Engineer: What is the target?

Analyst: A putative acetyltransferase from Roseobacteraceae, possibly just one domain of it.

Engineer: And the site, for this pair of sequences?

Target: MIAISIRKGDPLSADGRRLLEASQAYLRSLYPPEDNYFLSIEALADPSITFLIAYDDTAALGCVALADKGEYGEVKSLWVDPNTRGKSVGAALMETLEGRARARKLKMLKLETGDTLHAAHRLYKRVGYTICGPFGDYREGPHSVFMEKALA

Starting minibinder, 86 residues: NDDKNRTTVTLEDDDDDDNKVEIVLYRDDDDDDGEYKYAILKYGDFEKEIDIDDFLSFDVKDFGEFSEEEEDFIEAALRVARLFLR

Predicted complex (target, then binder):
Amino acid sequence: MIAISIRKGDPLSADGRRLLEASQAYLRSLYPPEDNYFLSIEALADPSITFLIAYDDTAALGCVALADKGEYGEVKSLWVDPNTRGKSVGAALMETLEGRARARKLKMLKLETGDTLHAAHRLYKRVGYTICGPFGDYREGPHSVFMEKALA
Amino acid sequence: NDDKNRTTVTLEDDDDDDNKVEIVLYRDDDDDDGEYKYAILKYGDFEKEIDIDDFLSFDVKDFGEFSEEEEDFIEAALRVARLFLR
Repeated sequence: MIAISIRKGDPLSADGRRLLEASQAYLRSLYPPEDNYFLSIEALADPSITFLIAYDDTAALGCVALADKGEYGEVKSLWVDPNTRGKSVGAALMETLEGRARARKLKMLKLETGDTLHAAHRLYKRVGYTICGPFGDYREGPHSVFMEKALA
Repeated sequence: NDDKNRTTVTLEDDDDDDNKVEIVLYRDDDDDDGEYKYAILKYGDFEKEIDIDDFLSFDVKDFGEFSEEEEDFIEAALRVARLFLR
């Protein structure tokens, strides 16, 4: 039996910290601090952010955050545990996040991702994101790719 | 039990963990490489067995029983479950 449960979680919980610290350590190994835009774990606890964790029973497999920016939702902190064998955990997190965005009546999702994160690019394209320009306070930079998805 | 015979997807509401959508995809018990045969969708008192041939086109709006919020929630679970079809 394969089981996946996705629910709102606490970025400050043991599971949240483990996943987010792994994600942040990975990104620091790839990019200098000025080219990383991930939020601190404390910032992810803000009420405008919906933090989702995927579980197989009690084992936390991955996470993602939806930040409500009013005119659009921003996708932050997508991470899937490298030892996870589930094929679709990242996609399942993204589809669940999209459901939350629709429930909040958001019409657009946007994200920034690193230029060398090819697996993430493939995932985002698979779930319907297309490349766009910088948004909000982001500027164009040598290591940033921006993507968006219109919600019906 | 064989981990690949069934796939269970559960989405829980942010504020009420009793408010959840559960979808179970079933194969034959000894057919790990076979196609799923049917799904069972549960949400509150609503329970529906859906032939796998109808699962991709299944639309909860056809029942007229749910608020827009509930429809969106069930549709999110359906989209997640469809990711696991082989």

Analyst: The binder's first strand pairs with the target's N-terminal strand, around Ile2 to Ile6, while its second helix lies against the target helix running through Ala92 and Arg100. All structures and binding effects here are computed, and only experiments could confirm them.

Engineer: Binder Thr7, in the first strand, grazes target Ile2. What does Thr7→Ala do?

Analyst: It is expected to hurt. Alanine does pack against target Ile2, so the cost may lie in its weaker preference for strands. The starting design remains the parent, the best so far, on which each variant is built.

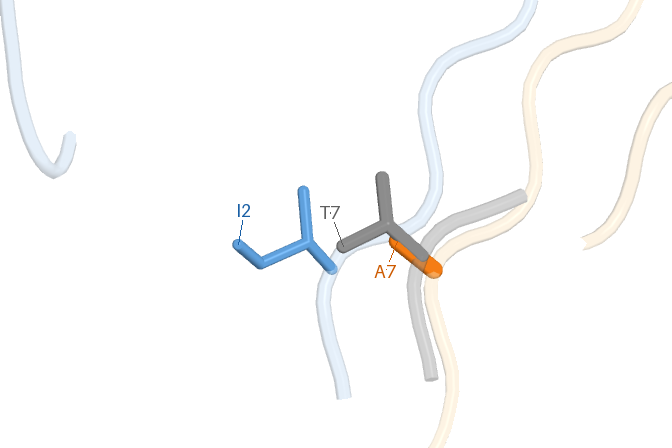
Thr7→Ala beside target Ile2, with the old side chain gray, the new one orange and target residues blue. Here and below, any dashes link polar atoms that lie close in one sampled model; the discussion ignores those that don't recur across predictions.

Engineer: Val80, in the binder's second helix, rests on target Ala92. What about Val80→His?

Analyst: The modelled interface deteriorates sharply, and no reliable pose emerges. A bulky, polar ring probably fits badly where the helices meet.

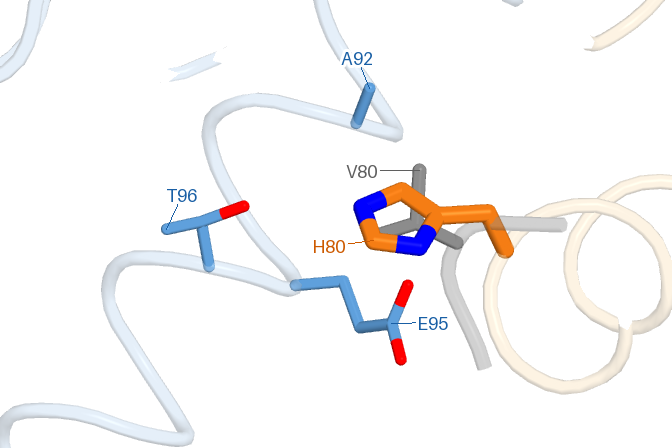
Val80→His with target Ala92, Glu95 and Thr96.

Engineer: Further along that helix, Phe84 contacts target Ile4 and Ser88. Phe84→Leu?

Analyst: That is predicted to diminish binding greatly, leaving the binder's placement uncertain. Leucine is hydrophobic too, but may not fill the space between the target's strand and helix.

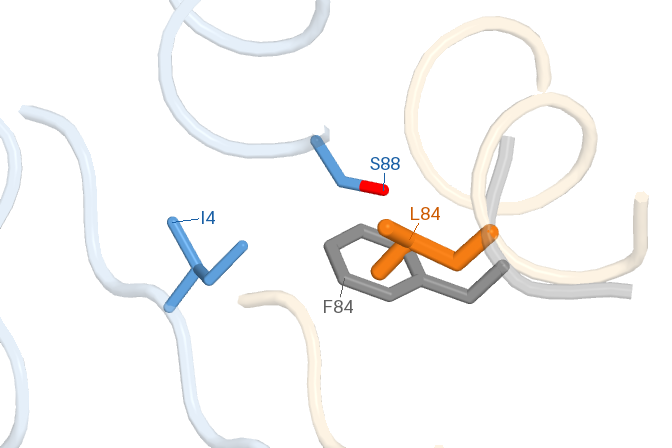
Phe84→Leu with target Ile4 and Ser88.

Engineer: Binder Arg6 makes a backbone hydrogen bond with target Ile2. How does Arg6→Tyr fare?

Analyst: The modelled interface deteriorates. Tyrosine only brushes target Met1 and Ile2, the hydrogen bond goes, and binder Glu68 loses its salt bridge to target Lys105. Whether those losses are the cause is unclear.

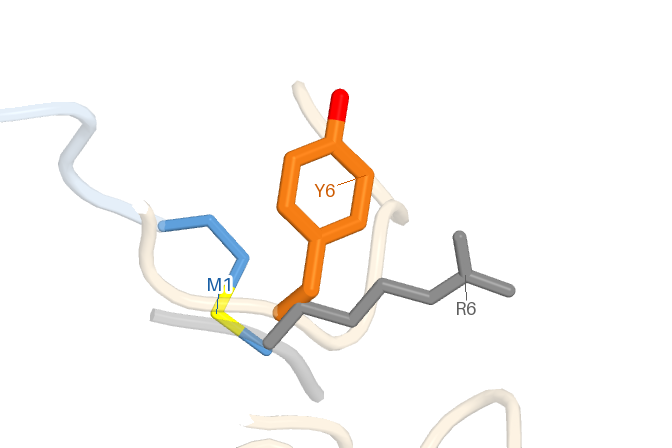
Arg6→Tyr beside target Met1.

Engineer: Leu83, on the binder's helix, sits against target Ala91 and Ala92. And Leu83→Asn?

Analyst: It is expected to hurt. Asparagine keeps only target Ala91, although binder Val80 gains contact with target Glu95. A polar amide is probably a poor cover for alanine methyl groups.

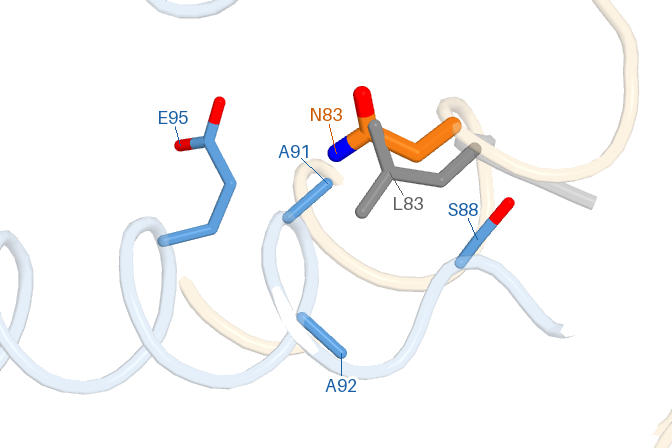
Leu83→Asn with target Ser88, Ala91, Ala92 and Glu95.

Engineer: Asp2, in a binder loop, has no lasting contact with the target. What comes of Asp2→Arg?

Analyst: Predicted binding stays about level. Arginine finds no steady partner either, which likely explains why reversing the charge matters so little.

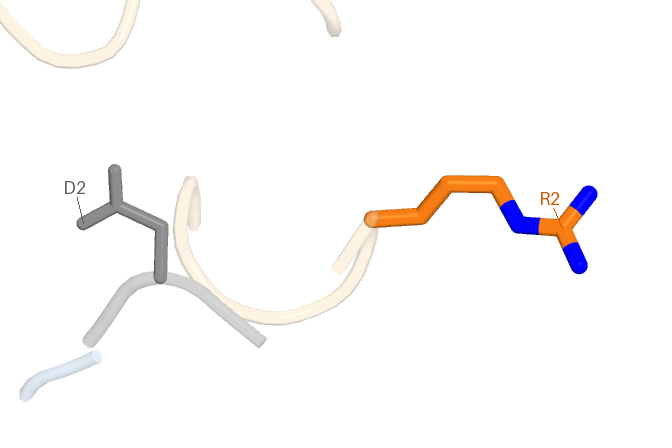
Asp2→Arg, with the old binder laid onto the new pose and no target residue near enough to draw.

Engineer: Phe73, in the binder's helix, only skims target Arg100. Phe73→Gln?

Analyst: The modelled interface is about as good as before. Glutamine makes no regular target contact, and binder Asp14 stops packing against target Arg100. The ring seems to contribute little.

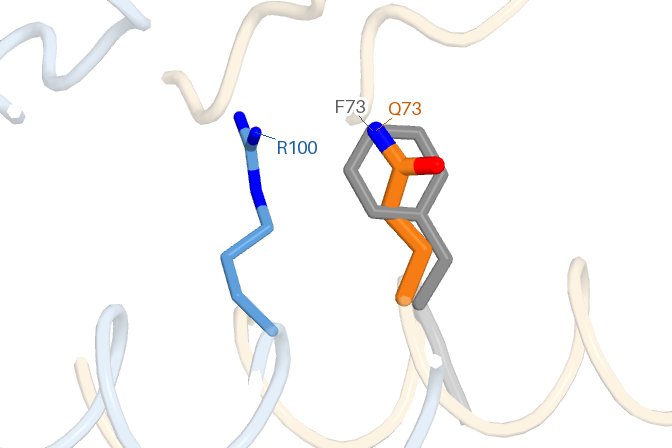
Phe73→Gln near target Arg100.

Engineer: Back to binder Phe84, which lies on target Ile4 and Ser88. What does Phe84→Thr give?

Analyst: It is expected to hurt badly, with no dependable pose. Together with leucine, this suggests the position needs a large, flat hydrophobic side chain.

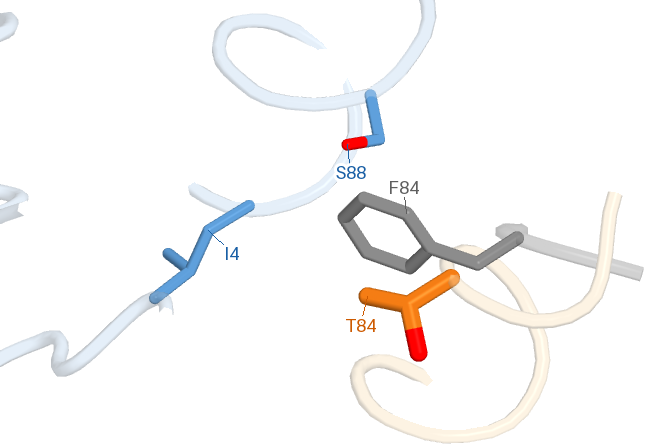
Phe84→Thr with target Ile4 and Ser88.

Engineer: And Thr7→Ile, where the binder's threonine lightly touches target Ile2?

Analyst: Little change is predicted. Isoleucine packs on target Ile2, while binder Glu68 loses its bridge to target Lys105. Like threonine, isoleucine branches near the backbone and suits strands, which may be why it avoids alanine's penalty. The parent is still the starting design.

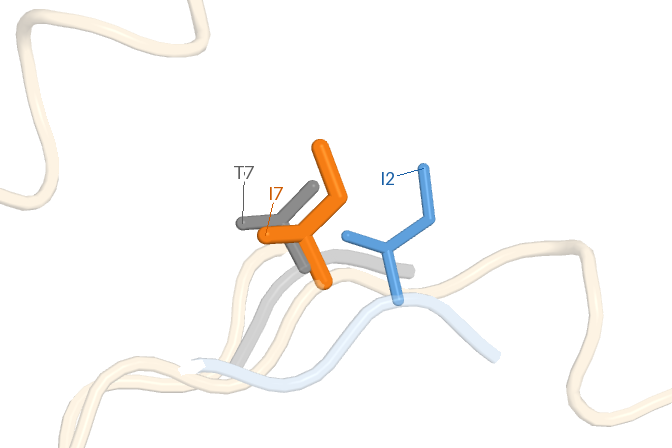
Thr7→Ile beside target Ile2.

Engineer: What about Leu83→Phe, replacing the leucine over target Ala91 and Ala92?

Analyst: The modelled interface deteriorates severely, and the binder has no convincing placement. The ring may be too bulky to lie closely against the target helix.

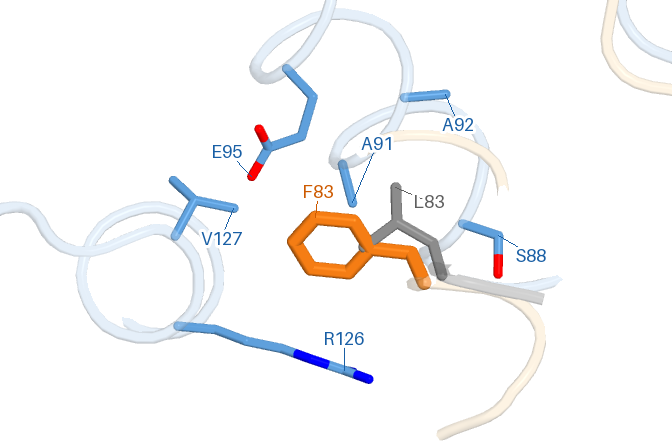
Leu83→Phe with target Ser88, Ala91, Ala92, Glu95, Arg126 and Val127.

Engineer: Glu12, in the binder's first strand, packs on target Arg7 and forms a salt bridge with it. Its backbone hydrogen-bonds to target Ile6 and Arg100. Glu12→Val?

Analyst: This is predicted to boost binding, and the variant becomes the parent. Valine gives up the salt bridge but keeps the packing and the hydrogen bonds. Its preference for strands may steady the pairing, outweighing an exposed charge pair.

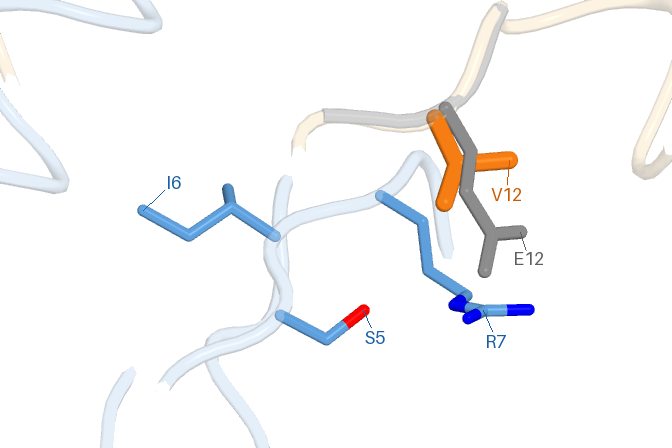
Glu12→Val with target Ser5, Ile6 and Arg7.

Engineer: In this parent, binder Thr7 packs on target Ile2. What does Thr7→Tyr do?

Analyst: The modelled interface improves, so the parent now carries Glu12→Val + Thr7→Tyr. Tyrosine spreads over target Met1, Ile2, Ala3 and Ile4. Binder Asp3 gains contact with target Ile2, and binder Phe84 trades that residue for target Ala92, while binder Arg6 loses its backbone bond. The gain probably comes from a strand-friendly residue covering more nonpolar surface.

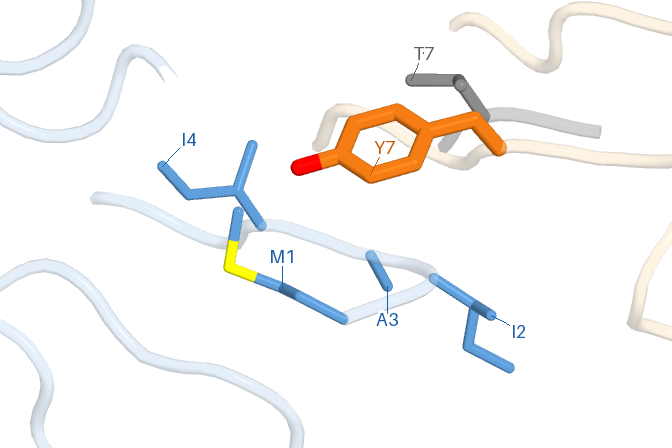
Thr7→Tyr with target Met1, Ile2, Ala3 and Ile4.

Engineer: Asp14, in a binder loop, lies against target Lys8 and Arg100, with a salt bridge to the arginine. Asp14→Glu?

Analyst: It is expected to hurt. The salt bridge survives, but the packing does not. The extra methylene probably spoils a close fit, so charge alone seems insufficient.

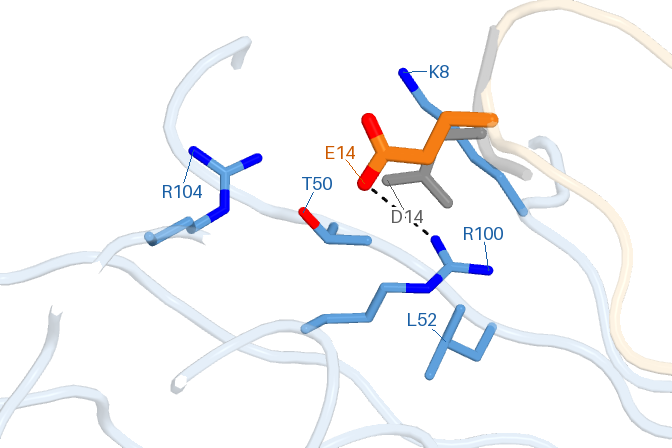
Asp14→Glu with target Lys8, Thr50, Leu52, Arg100 and Arg104.

Engineer: How does Val80→Phe fare, given the valine's contact with target Ala92?

Analyst: Predicted binding falls steeply, and no trustworthy pose is found. Since histidine behaves similarly, size looks a likelier problem than polarity.

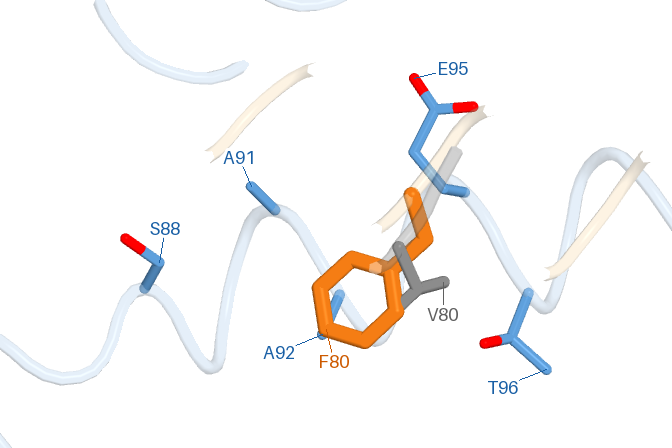
Val80→Phe with target Ser88, Ala91, Ala92, Glu95 and Thr96.

Engineer: Leu11, in the binder's strand, packs on target Ile6 and Thr96. What about Leu11→Phe?

Analyst: The modelled interface deteriorates greatly. The ring keeps target Thr96 but leaves Ile6 for Arg100. Binder Val80 and Leu83 pick up target Glu95, and binder Asp3 loses target Ile2. This suggests the ring cannot occupy leucine's niche and shifts the binder.

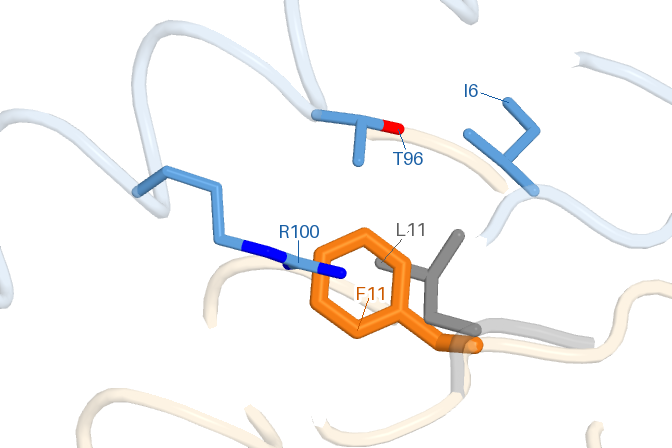
Leu11→Phe with target Ile6, Thr96 and Arg100.

Engineer: Asp72, on the binder's helix, makes no consistent target contact. Asp72→Ala?

Analyst: It is expected to make little difference, so the parent stays. Alanine packs on target Arg102 and Ala103, and binder Glu68 and Arg79 form salt bridges with target Lys105 and Glu98 respectively, while binder Asp3 loses target Ile2. The contacts don't explain why these additions bring no gain.

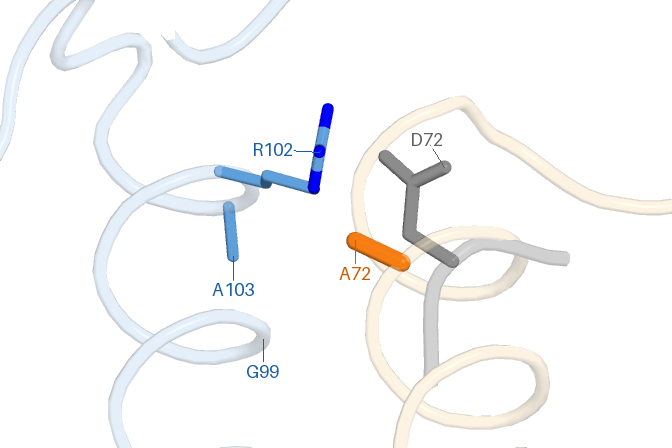
Asp72→Ala with target Gly99, Arg102 and Ala103.

Engineer: Binder Arg79 packs against target Glu95 and forms a salt bridge with it, close to the like charge of target Arg102. Arg79→Lys?

Analyst: The prediction hardly moves. Lysine keeps the packing and the nearby like charge but loses the salt bridge, which therefore appears dispensable.

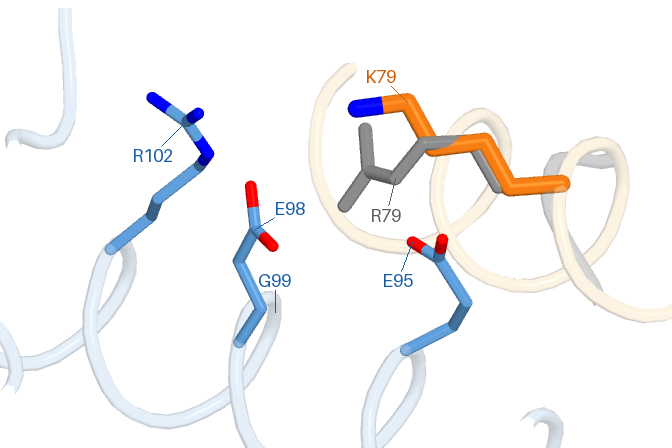
Arg79→Lys with target Glu95, Glu98, Gly99 and Arg102.

Engineer: Binder Leu83 still rests on target Ala91 and Ala92. What does Leu83→Phe do in the present parent?

Analyst: Again it is predicted to diminish binding greatly. This time there is a pose, with the ring on target Ala91, Glu95 and Val127 but off Ala92. Asparagine also loses that contact, so leucine's fit over both alanines probably matters.

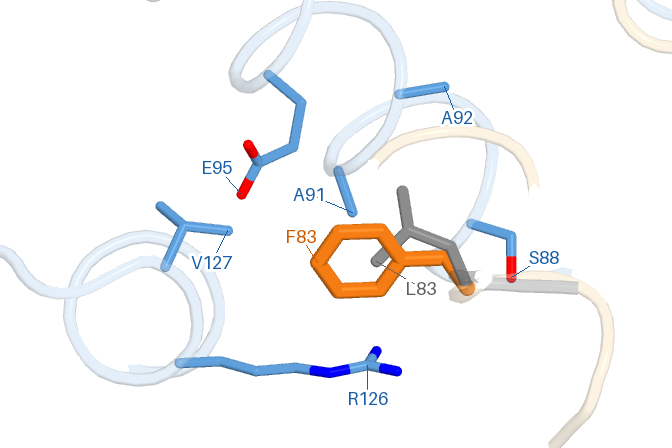
Leu83→Phe in the present parent, with target Ser88, Ala91, Ala92, Glu95, Arg126 and Val127.

Engineer: Which design comes out best overall?

Analyst: Glu12→Val + Thr7→Tyr, which is predicted to bind far better than the start, with a confidently modelled interface. In it, target Arg7 forms a salt bridge with binder Asp17.

Final sequence: NDDKNRYTVTLVDDDDDDNKVEIVLYRDDDDDDGEYKYAILKYGDFEKEIDIDDFLSFDVKDFGEFSEEEEDFIEAALRVARLFLR

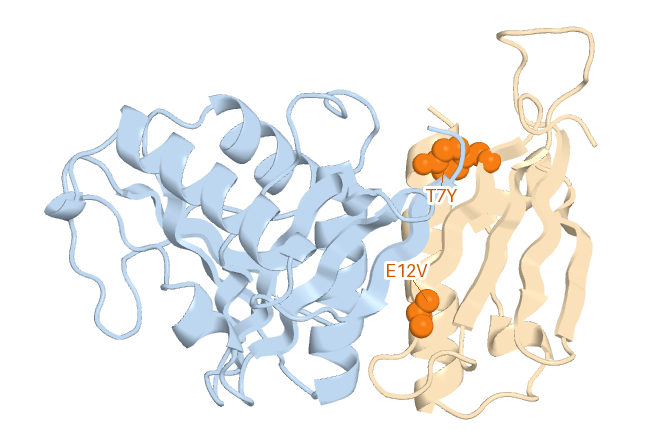
The final complex, target pale blue and binder pale orange, with the side chains that differ from the start as orange spheres.

Engineer: So what does this target want from a binder?

Analyst: The predictions favor a strand paired with target Ile2, Ile4 and Ile6 through the backbones of binder Thr8, Thr10 and Val12. Along it they favor tyrosine at position 7 to cover the target's N-terminus, leucine at 11 between target Ile6 and Thr96, and valine at 12. Just beyond, short, acidic Asp14 suits target Lys8 and Arg100.

On the binder's helix they favor closely fitted hydrophobic residues: small Val80 on target Ala92, Leu83 over target Ala91 and Ala92, and aromatic Phe84 reaching target Ile4. Binder positions 2, 72, 73 and 79 tolerate the mutations tried, and individual salt bridges often seem to count for less than fit. The predictions argue against rings at binder positions 11, 80 and 83, asparagine at 83, smaller side chains at 84, a longer acid at 14, tyrosine at 6 and alanine at 7.